# Editing an antibody Fv against the YdaS antitoxin

The surface this antibody covers lies mostly near the N terminus of YdaS, the antitoxin of a Hyphomicrobiales YdaST toxin-antitoxin system. It takes in a short strand bearing an arginine, a helix with exposed glutamates, and a neighbouring patch of leucine and tyrosine. All structures and binding outcomes here are computed predictions, not measurements.

Target sequence: MLRMTRAELHELVWSKPMTEIARLYGVRDQHVAQACDAHEIARPRPGHWQKVEHGKSVETAALDNKNHSPEAIIIIEPAVGRPGRLQWGDEDDAAKRRAA

Starting Fv: VH: EVQLLESGGGLVQPGGSLRLSCAASGFTFSDYAMSWVRQAPGKGLEWVSAISGSGGITYYADSVKGRFTISRDNSKNTLYLQMNSLRAEDTAVYYCVKDLLPVLAFHSVPFASWGRGTTVTVSS VL: QSVLTQPPSVSEAPGQRVTIACSGSSSNIGDGLVSWYQQLPGKAPTLLIYYNDDRASGVSDRFSGSKSGTSASLAISGLQSEDEADYYCAASDFSLREAVFGGGTKVTVL

Backbone model:
């Protein structure tokens, strides 16, 4: 099971597209989205990552703490199989991705 | 290849201050949580502090809260530890550590890559 | 104040198997993920095992991890002289809101 705080999930979903989160953490993107919705964590709208890719100004939605603490624990079930794994090679092209 | 290179250690008197730096390369720095881990002479490993990839979330061990400040400058690929009000028990090798995962998942360790360390000695 | 408890040392003859226990609680190992680190004399630690039982890239299959309840174990089979090192377990502690290490175990090859 993947465990994180509500504040951590908020940072995660505003740092990477859902498909990348799913790949890196070994979870289903629908389960990430469901966890966000259940804990009142706003998610990037369609087109957000295209704006980021083109250097457009984007706004990150604030974490609304009215009904949920930023320290509340969120549990996301793994996809079929084990929790996500990063292989060392997955990180070797980071500089190329930055330049693109 | 991931490279982490600590600097800024030295000899300091109790009550003094030091600022440690860690130059990072070989990965997209802003995508990863980072930690400081220390090891007193002849002792085990002690986690000190962690910071999220954005720098927006920080954590501290109780032993350093209020005295140490972790920060990062993602435009310079550099992690920092500002150490104030130093005590003899802060004497240690301080390691810069990259998390395996791109963002903190409730302080999940594993600590994937470690620097060579920089030595801090607090002595009168 | 170590939340995770390890024996201070273990030793065995070459070719034998050693195990290193790491005892914690429900707030760390019980619901969390355990990692293990090897520290060779005079060197920085390196990751051996993460997510309880997954080996890091390049780590021999002589190393294996396991977890049961609030305890974890590192096993080294076919013990060799290059395995002489300090070994640390680690986990997140949800109650303390810290990452925590065990006290370390020195492995000696007789």

Numbering is sequential along each chain, not by an antibody scheme. Binder residues are marked heavy or light, and unmarked residues belong to the target. At the start, CDR-H2 faces Glu8 and Glu11 on the helix, CDR-H3 reaches across Leu12, Leu24 and Tyr25, and the light chain pairs charges with Arg3, Glu71 and Arg85.

Step 1. Heavy Ser54Lys leaves predicted binding about the same. In CDR-H2, the serine's side-chain hydrogen bond to Glu11 goes, while the backbone bond stays. The lysine lies against Ser15 and bonds to the Trp14 backbone, apparently an even trade. The starting design stays.

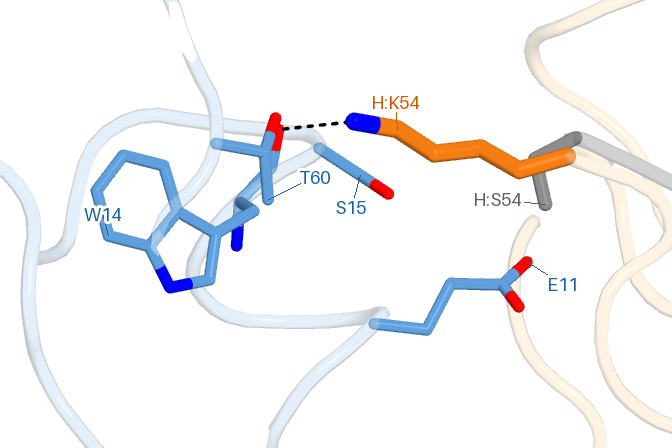
Heavy Ser54Lys near target Glu11, Trp14 and Ser15, with the old side chain gray, the new one orange and target residues blue. These views use one predicted model apiece and draw its polar contacts as dashes; the text goes by what most predictions agree on, which may be fewer bonds.

Step 2. Heavy Ser52Val + heavy Leu101Trp + light Arg97Tyr is predicted to bind worse. The edits remove a hydroxyl bonded to Glu11, enlarge a leucine resting on Tyr25 and Leu86, and take away the charge paired with Glu71. Any of these could hurt, but the variant cannot be placed reliably, so its contacts are unknown.

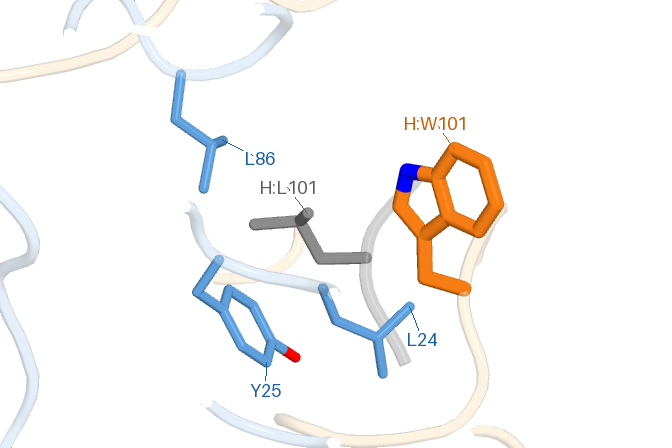
Heavy Leu101Trp with target Leu24, Tyr25 and Leu86.

Step 3. Heavy Ser54Lys + heavy Phe106Tyr + light Asn52Lys outperforms the start in silico and becomes the best design so far. Heavy Lys54 repeats its earlier contacts. In CDR-H3, the phenylalanine sat against Thr5, Glu8 and Ile73, whereas the tyrosine only grazes Arg3, Met4 and Glu8. Light position 52 has no lasting contact either way. The Fv shifts, bringing light Tyr51 onto Arg85 and Leu86, but the contacts single out no edit as the cause.

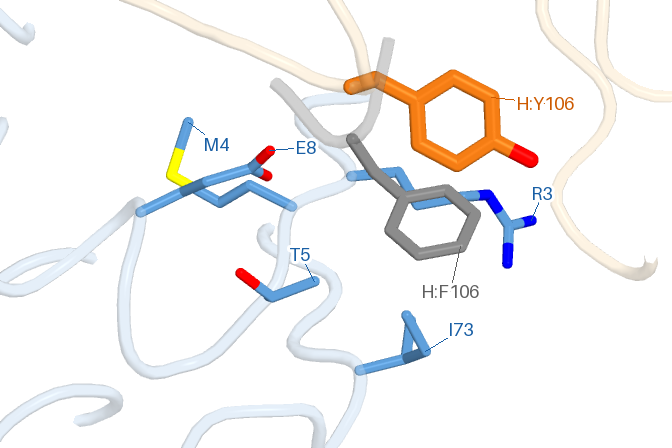
Heavy Phe106Tyr among target Arg3, Met4, Thr5, Glu8 and Ile73.

Step 4. With heavy Leu100Ile + heavy Pro102Gly + heavy Leu104Ile, the modelled interaction gets much weaker. Heavy Pro102 touched Leu24 and heavy Leu104 touched Glu8, while heavy Leu100 had no regular partner. No dependable pose emerges. Glycine's flexibility and isoleucine's branching near the backbone may together disturb the shape of CDR-H3.

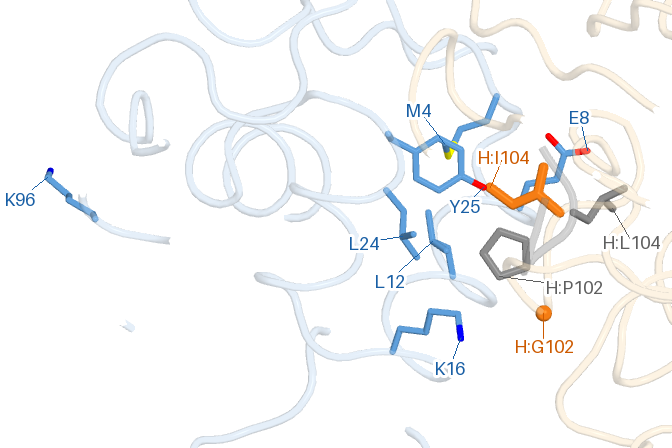
Heavy Leu104Ile and heavy Pro102Gly near target Glu8, Leu12, Leu24 and Tyr25.

Step 5. Heavy Phe111Tyr + light Asp54Glu + light Arg97Lys is expected to be a weaker binder. Light Lys97 keeps the salt bridge to Glu71 but lacks the arginine's packing and its hydrogen bond to that backbone, so charge alone may not suffice. Light position 54 also loses a faint touch on Arg85, and heavy position 111 stays out of steady contact.

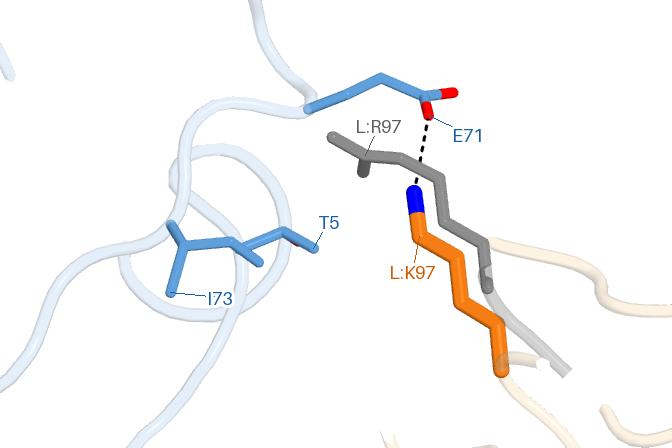
Light Arg97Lys beside target Thr5, Glu71 and Ile73.

Step 6. Heavy Tyr59Phe + heavy Val103Leu + heavy Ala105Ile underperforms in silico. Phenylalanine lacks the hydroxyl that bonded to Glu8. The other edits add bulk where the valine met Leu12 and Lys16 and the alanine brushed Met4, Glu8 and Tyr25. Crowding is plausible, though the new pose is too uncertain to show it.

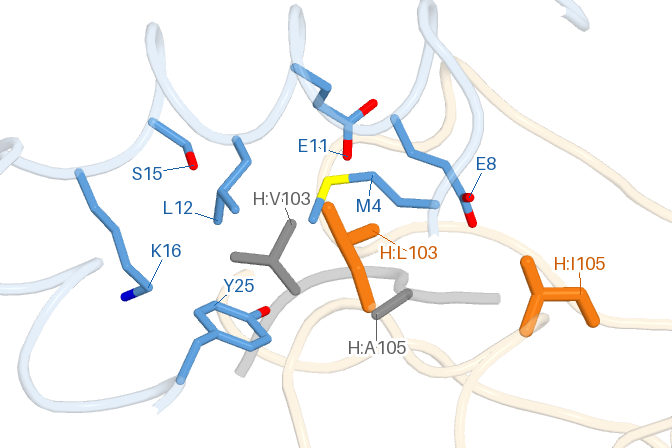
Heavy Val103Leu and heavy Ala105Ile with target Met4, Glu8, Leu12, Lys16 and Tyr25.

Step 7. Heavy Tyr32Val + heavy Leu100Tyr + heavy Val103Pro is predicted to bind worse. Of the replaced residues, only heavy Val103 held the target steadily, at Leu12 and Lys16. Proline could distort the loop there, or the other edits could alter its support, but there is no trustworthy pose to decide.

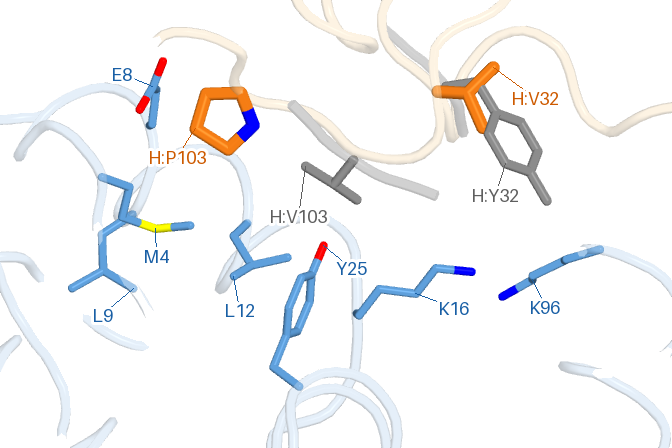
Heavy Val103Pro and heavy Tyr32Val, laid onto the earlier design's pose, with target Leu12, Lys16 and Tyr25.

Step 8. Heavy Phe27Val is predicted to bind much better, and is carried forward. Neither side chain at this CDR-H1 position holds the target, so the effect is presumably indirect, perhaps through how the loops settle. In the shifted pose, the heavy Gly56 backbone bonds to Glu11, and heavy Leu101 moves from Leu86 onto Leu24 and Tyr25.

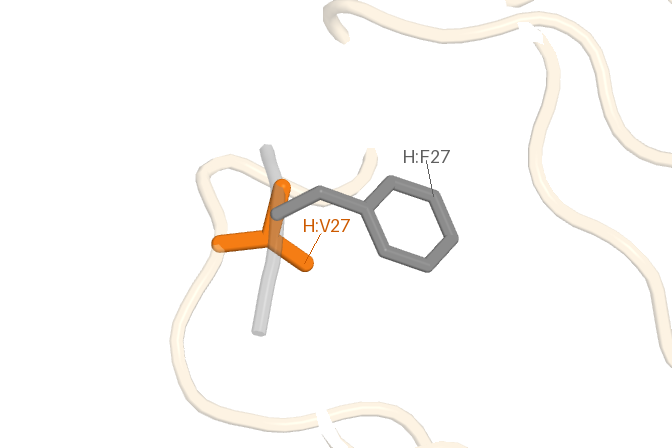
Heavy Phe27Val, with no target residue near enough to draw.

Step 9. Heavy Ser52Pro + heavy Ile57Ser + light Tyr51Leu makes the modelled interaction far weaker. Proline cannot supply the serine's hydrogen bond to Glu11. The other edits shrink a side chain lying on Glu8 and remove a ring lying on Arg85 and Leu86. The variant finds no convincing placement, and these losses cannot be separated.

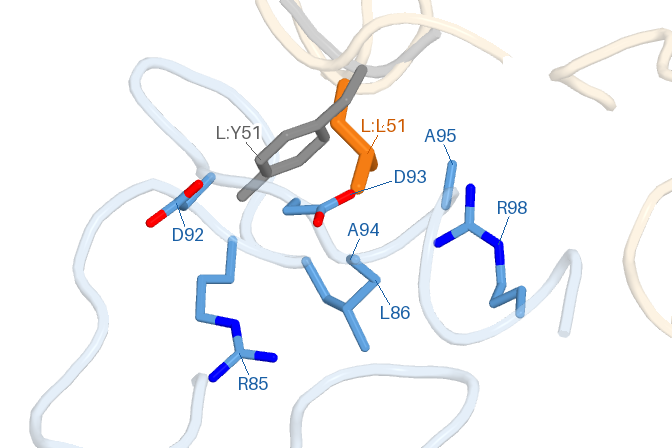
Light Tyr51Leu, laid onto the earlier design's pose, near target Arg85 and Leu86.

Step 10. Heavy Pro110Gly + light Arg55Ala + light Phe94Trp is expected to be a stronger binder, and all three edits join the best design so far. In CDR-L3, tryptophan lies against Arg3 as phenylalanine did, and its broader ring may suit the flat, charged end of arginine. The other positions have no stable contact before or after, but the pose moves and they may contribute.

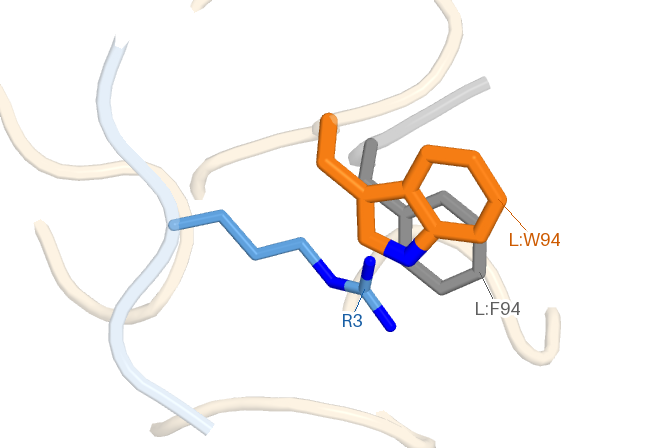
Light Phe94Trp beside target Arg3.

Step 11. Heavy Tyr106Gly underperforms in silico. By now the tyrosine both rests on Arg3 and bonds to it backbone to backbone, and glycine keeps only the bond. The pose shifts, costing the heavy Asp31 salt bridge to Lys16 and some CDR-H3 packing on Met4 and Tyr25. The ring seems to brace the wider interface.

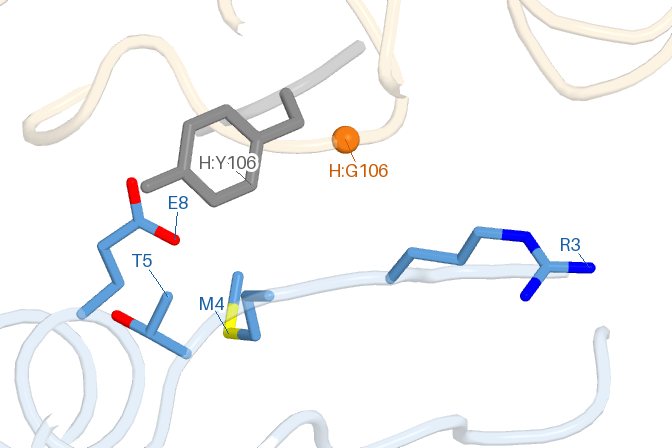
Heavy Tyr106Gly with target Arg3, Met4, Thr5 and Glu8.

Step 12. Heavy Lys54Asp is predicted to bind far worse. The lysine engaged Glu11, Trp14 and Ser15, while the aspartate variant has no reliable pose. Since serine and lysine were about equal in step 1, repulsion from Glu11 is a likelier explanation than a need for positive charge.

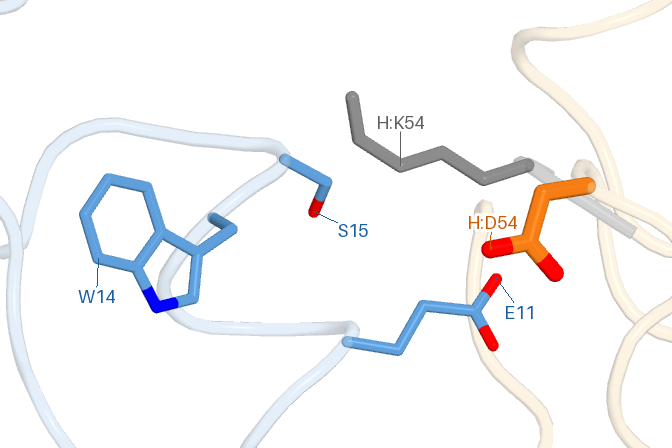
Heavy Lys54Asp near target Glu11, Trp14 and Ser15.

Step 13. With light Asp31Arg, the modelled interaction gets much weaker. The CDR-L1 aspartate formed a salt bridge with Arg3, and the arginine finds no steady partner. This lone edit argues that the charge pairing matters, although repulsion between the arginines could add to the cost.

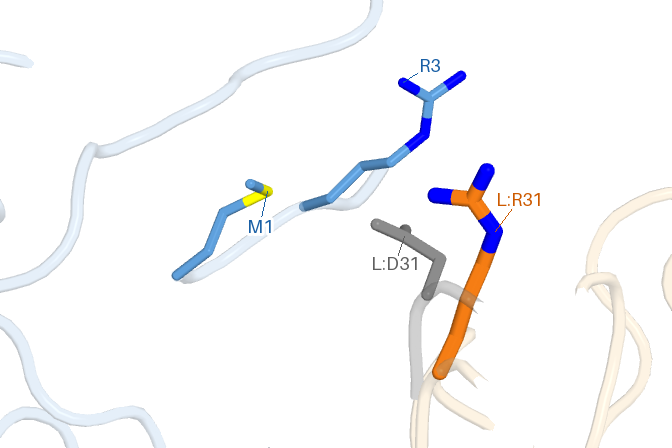
Light Asp31Arg with target Met1 and Arg3.

Step 14. Heavy Lys54Ser + heavy Pro102Asp + light Trp94Phe is expected to be a much weaker binder. The serine still bonds to Glu11 and the phenylalanine still meets Arg3. The aspartate, however, trades proline's packing on Lys16, Leu24 and Tyr25 for a salt bridge to Lys16, while heavy Asp31 loses its own and CDR-H2 loses backbone bonds to Glu11. A charge on the hydrophobic patch is the main suspect, though it is not tested alone.

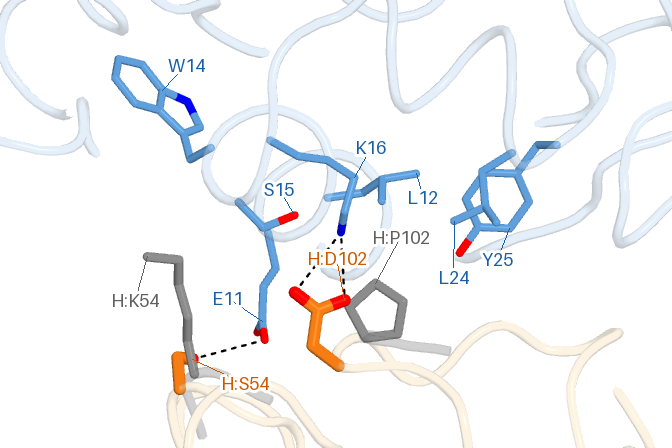
Heavy Pro102Asp and heavy Lys54Ser with target Glu11, Lys16, Leu24 and Tyr25.

Step 15. Heavy Ile57Ser + heavy Tyr106Phe + light Trp94Phe comes out about level in silico and is not kept. The serine only skims the helix where isoleucine pressed on Glu8. Both phenylalanines stay against Arg3, and heavy Phe106 also reaches Thr5. Either ring seems acceptable at each site, unless gains and losses cancel.

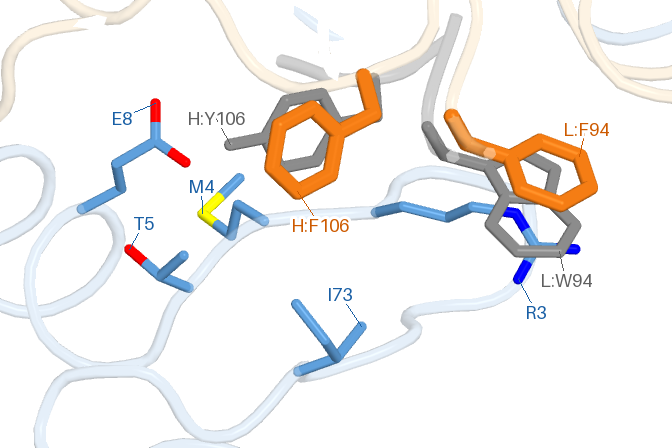
Heavy Tyr106Phe and light Trp94Phe around target Arg3, Thr5 and Glu8.

Step 16. Light Leu33Phe + light Tyr51Phe + light Asp54Arg underperforms by a wide margin in silico. Light positions 33 and 51 touch Trp88 before and after. Light position 54 reverses charge and exchanges glancing contacts with Arg97 and Arg98 for others with Gln87 and Trp88. CDR-H3 loses some packing on Met4 and Tyr25 as the pose moves, but the local contacts do not explain so large a drop.

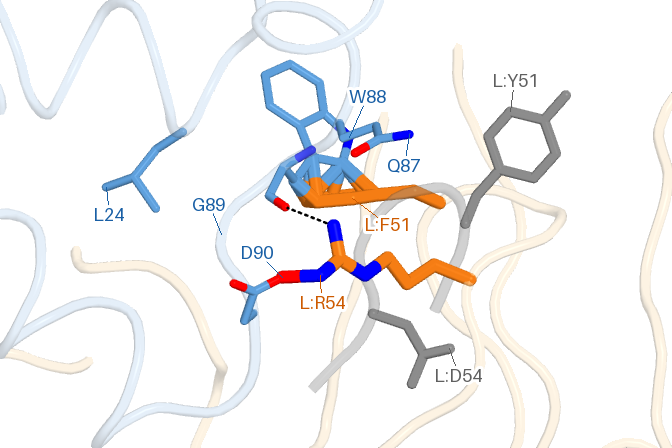
Light Tyr51Phe and light Asp54Arg, with the old binder laid onto the new pose, near target Gln87 and Trp88.

The best design overall comes from step 10 and is predicted to bind far better than the start. It carries heavy Phe27Val + heavy Ser54Lys + heavy Phe106Tyr + heavy Pro110Gly + light Asn52Lys + light Arg55Ala + light Phe94Trp.

Final Fv: VH: EVQLLESGGGLVQPGGSLRLSCAASGVTFSDYAMSWVRQAPGKGLEWVSAISGKGGITYYADSVKGRFTISRDNSKNTLYLQMNSLRAEDTAVYYCVKDLLPVLAYHSVGFASWGRGTTVTVSS VL: QSVLTQPPSVSEAPGQRVTIACSGSSSNIGDGLVSWYQQLPGKAPTLLIYYKDDAASGVSDRFSGSKSGTSASLAISGLQSEDEADYYCAASDWSLREAVFGGGTKVTVL

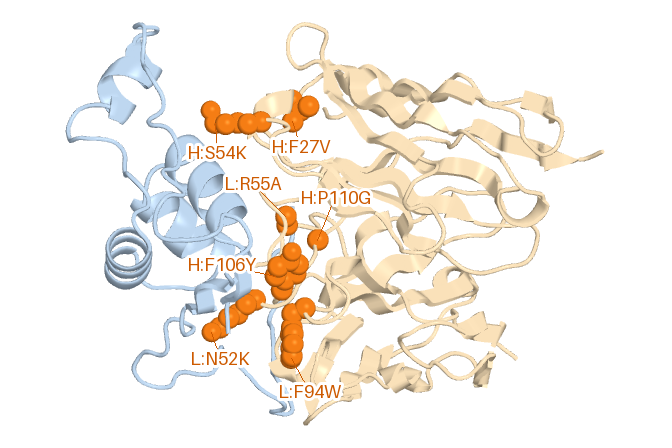
The final complex, with the target pale blue, the binder pale orange and side chains that differ from the start as orange spheres.

On the helix, the predictions favor hydrogen-bond donors: heavy Ser52 and the CDR-H2 backbone for Glu11, and heavy Tyr59 for Glu8, with either serine or lysine at heavy 54. Over Leu12, Leu24 and Tyr25 they favor the nonpolar run of heavy Leu101, Pro102 and Val103, although these were only edited alongside other positions. Arg3 is best served by an acid at light 31 and aromatic rings at heavy 106 and light 94, and Glu71 probably by arginine at light 97. Away from the interface, valine is strongly preferred to phenylalanine at heavy 27. The clearest things to avoid are an acid beside Glu11, a positive charge at light 31 and loss of the ring at heavy 106. With less certainty, the predictions also argue against adding charge, bulk or flexibility to the nonpolar stretch of CDR-H3.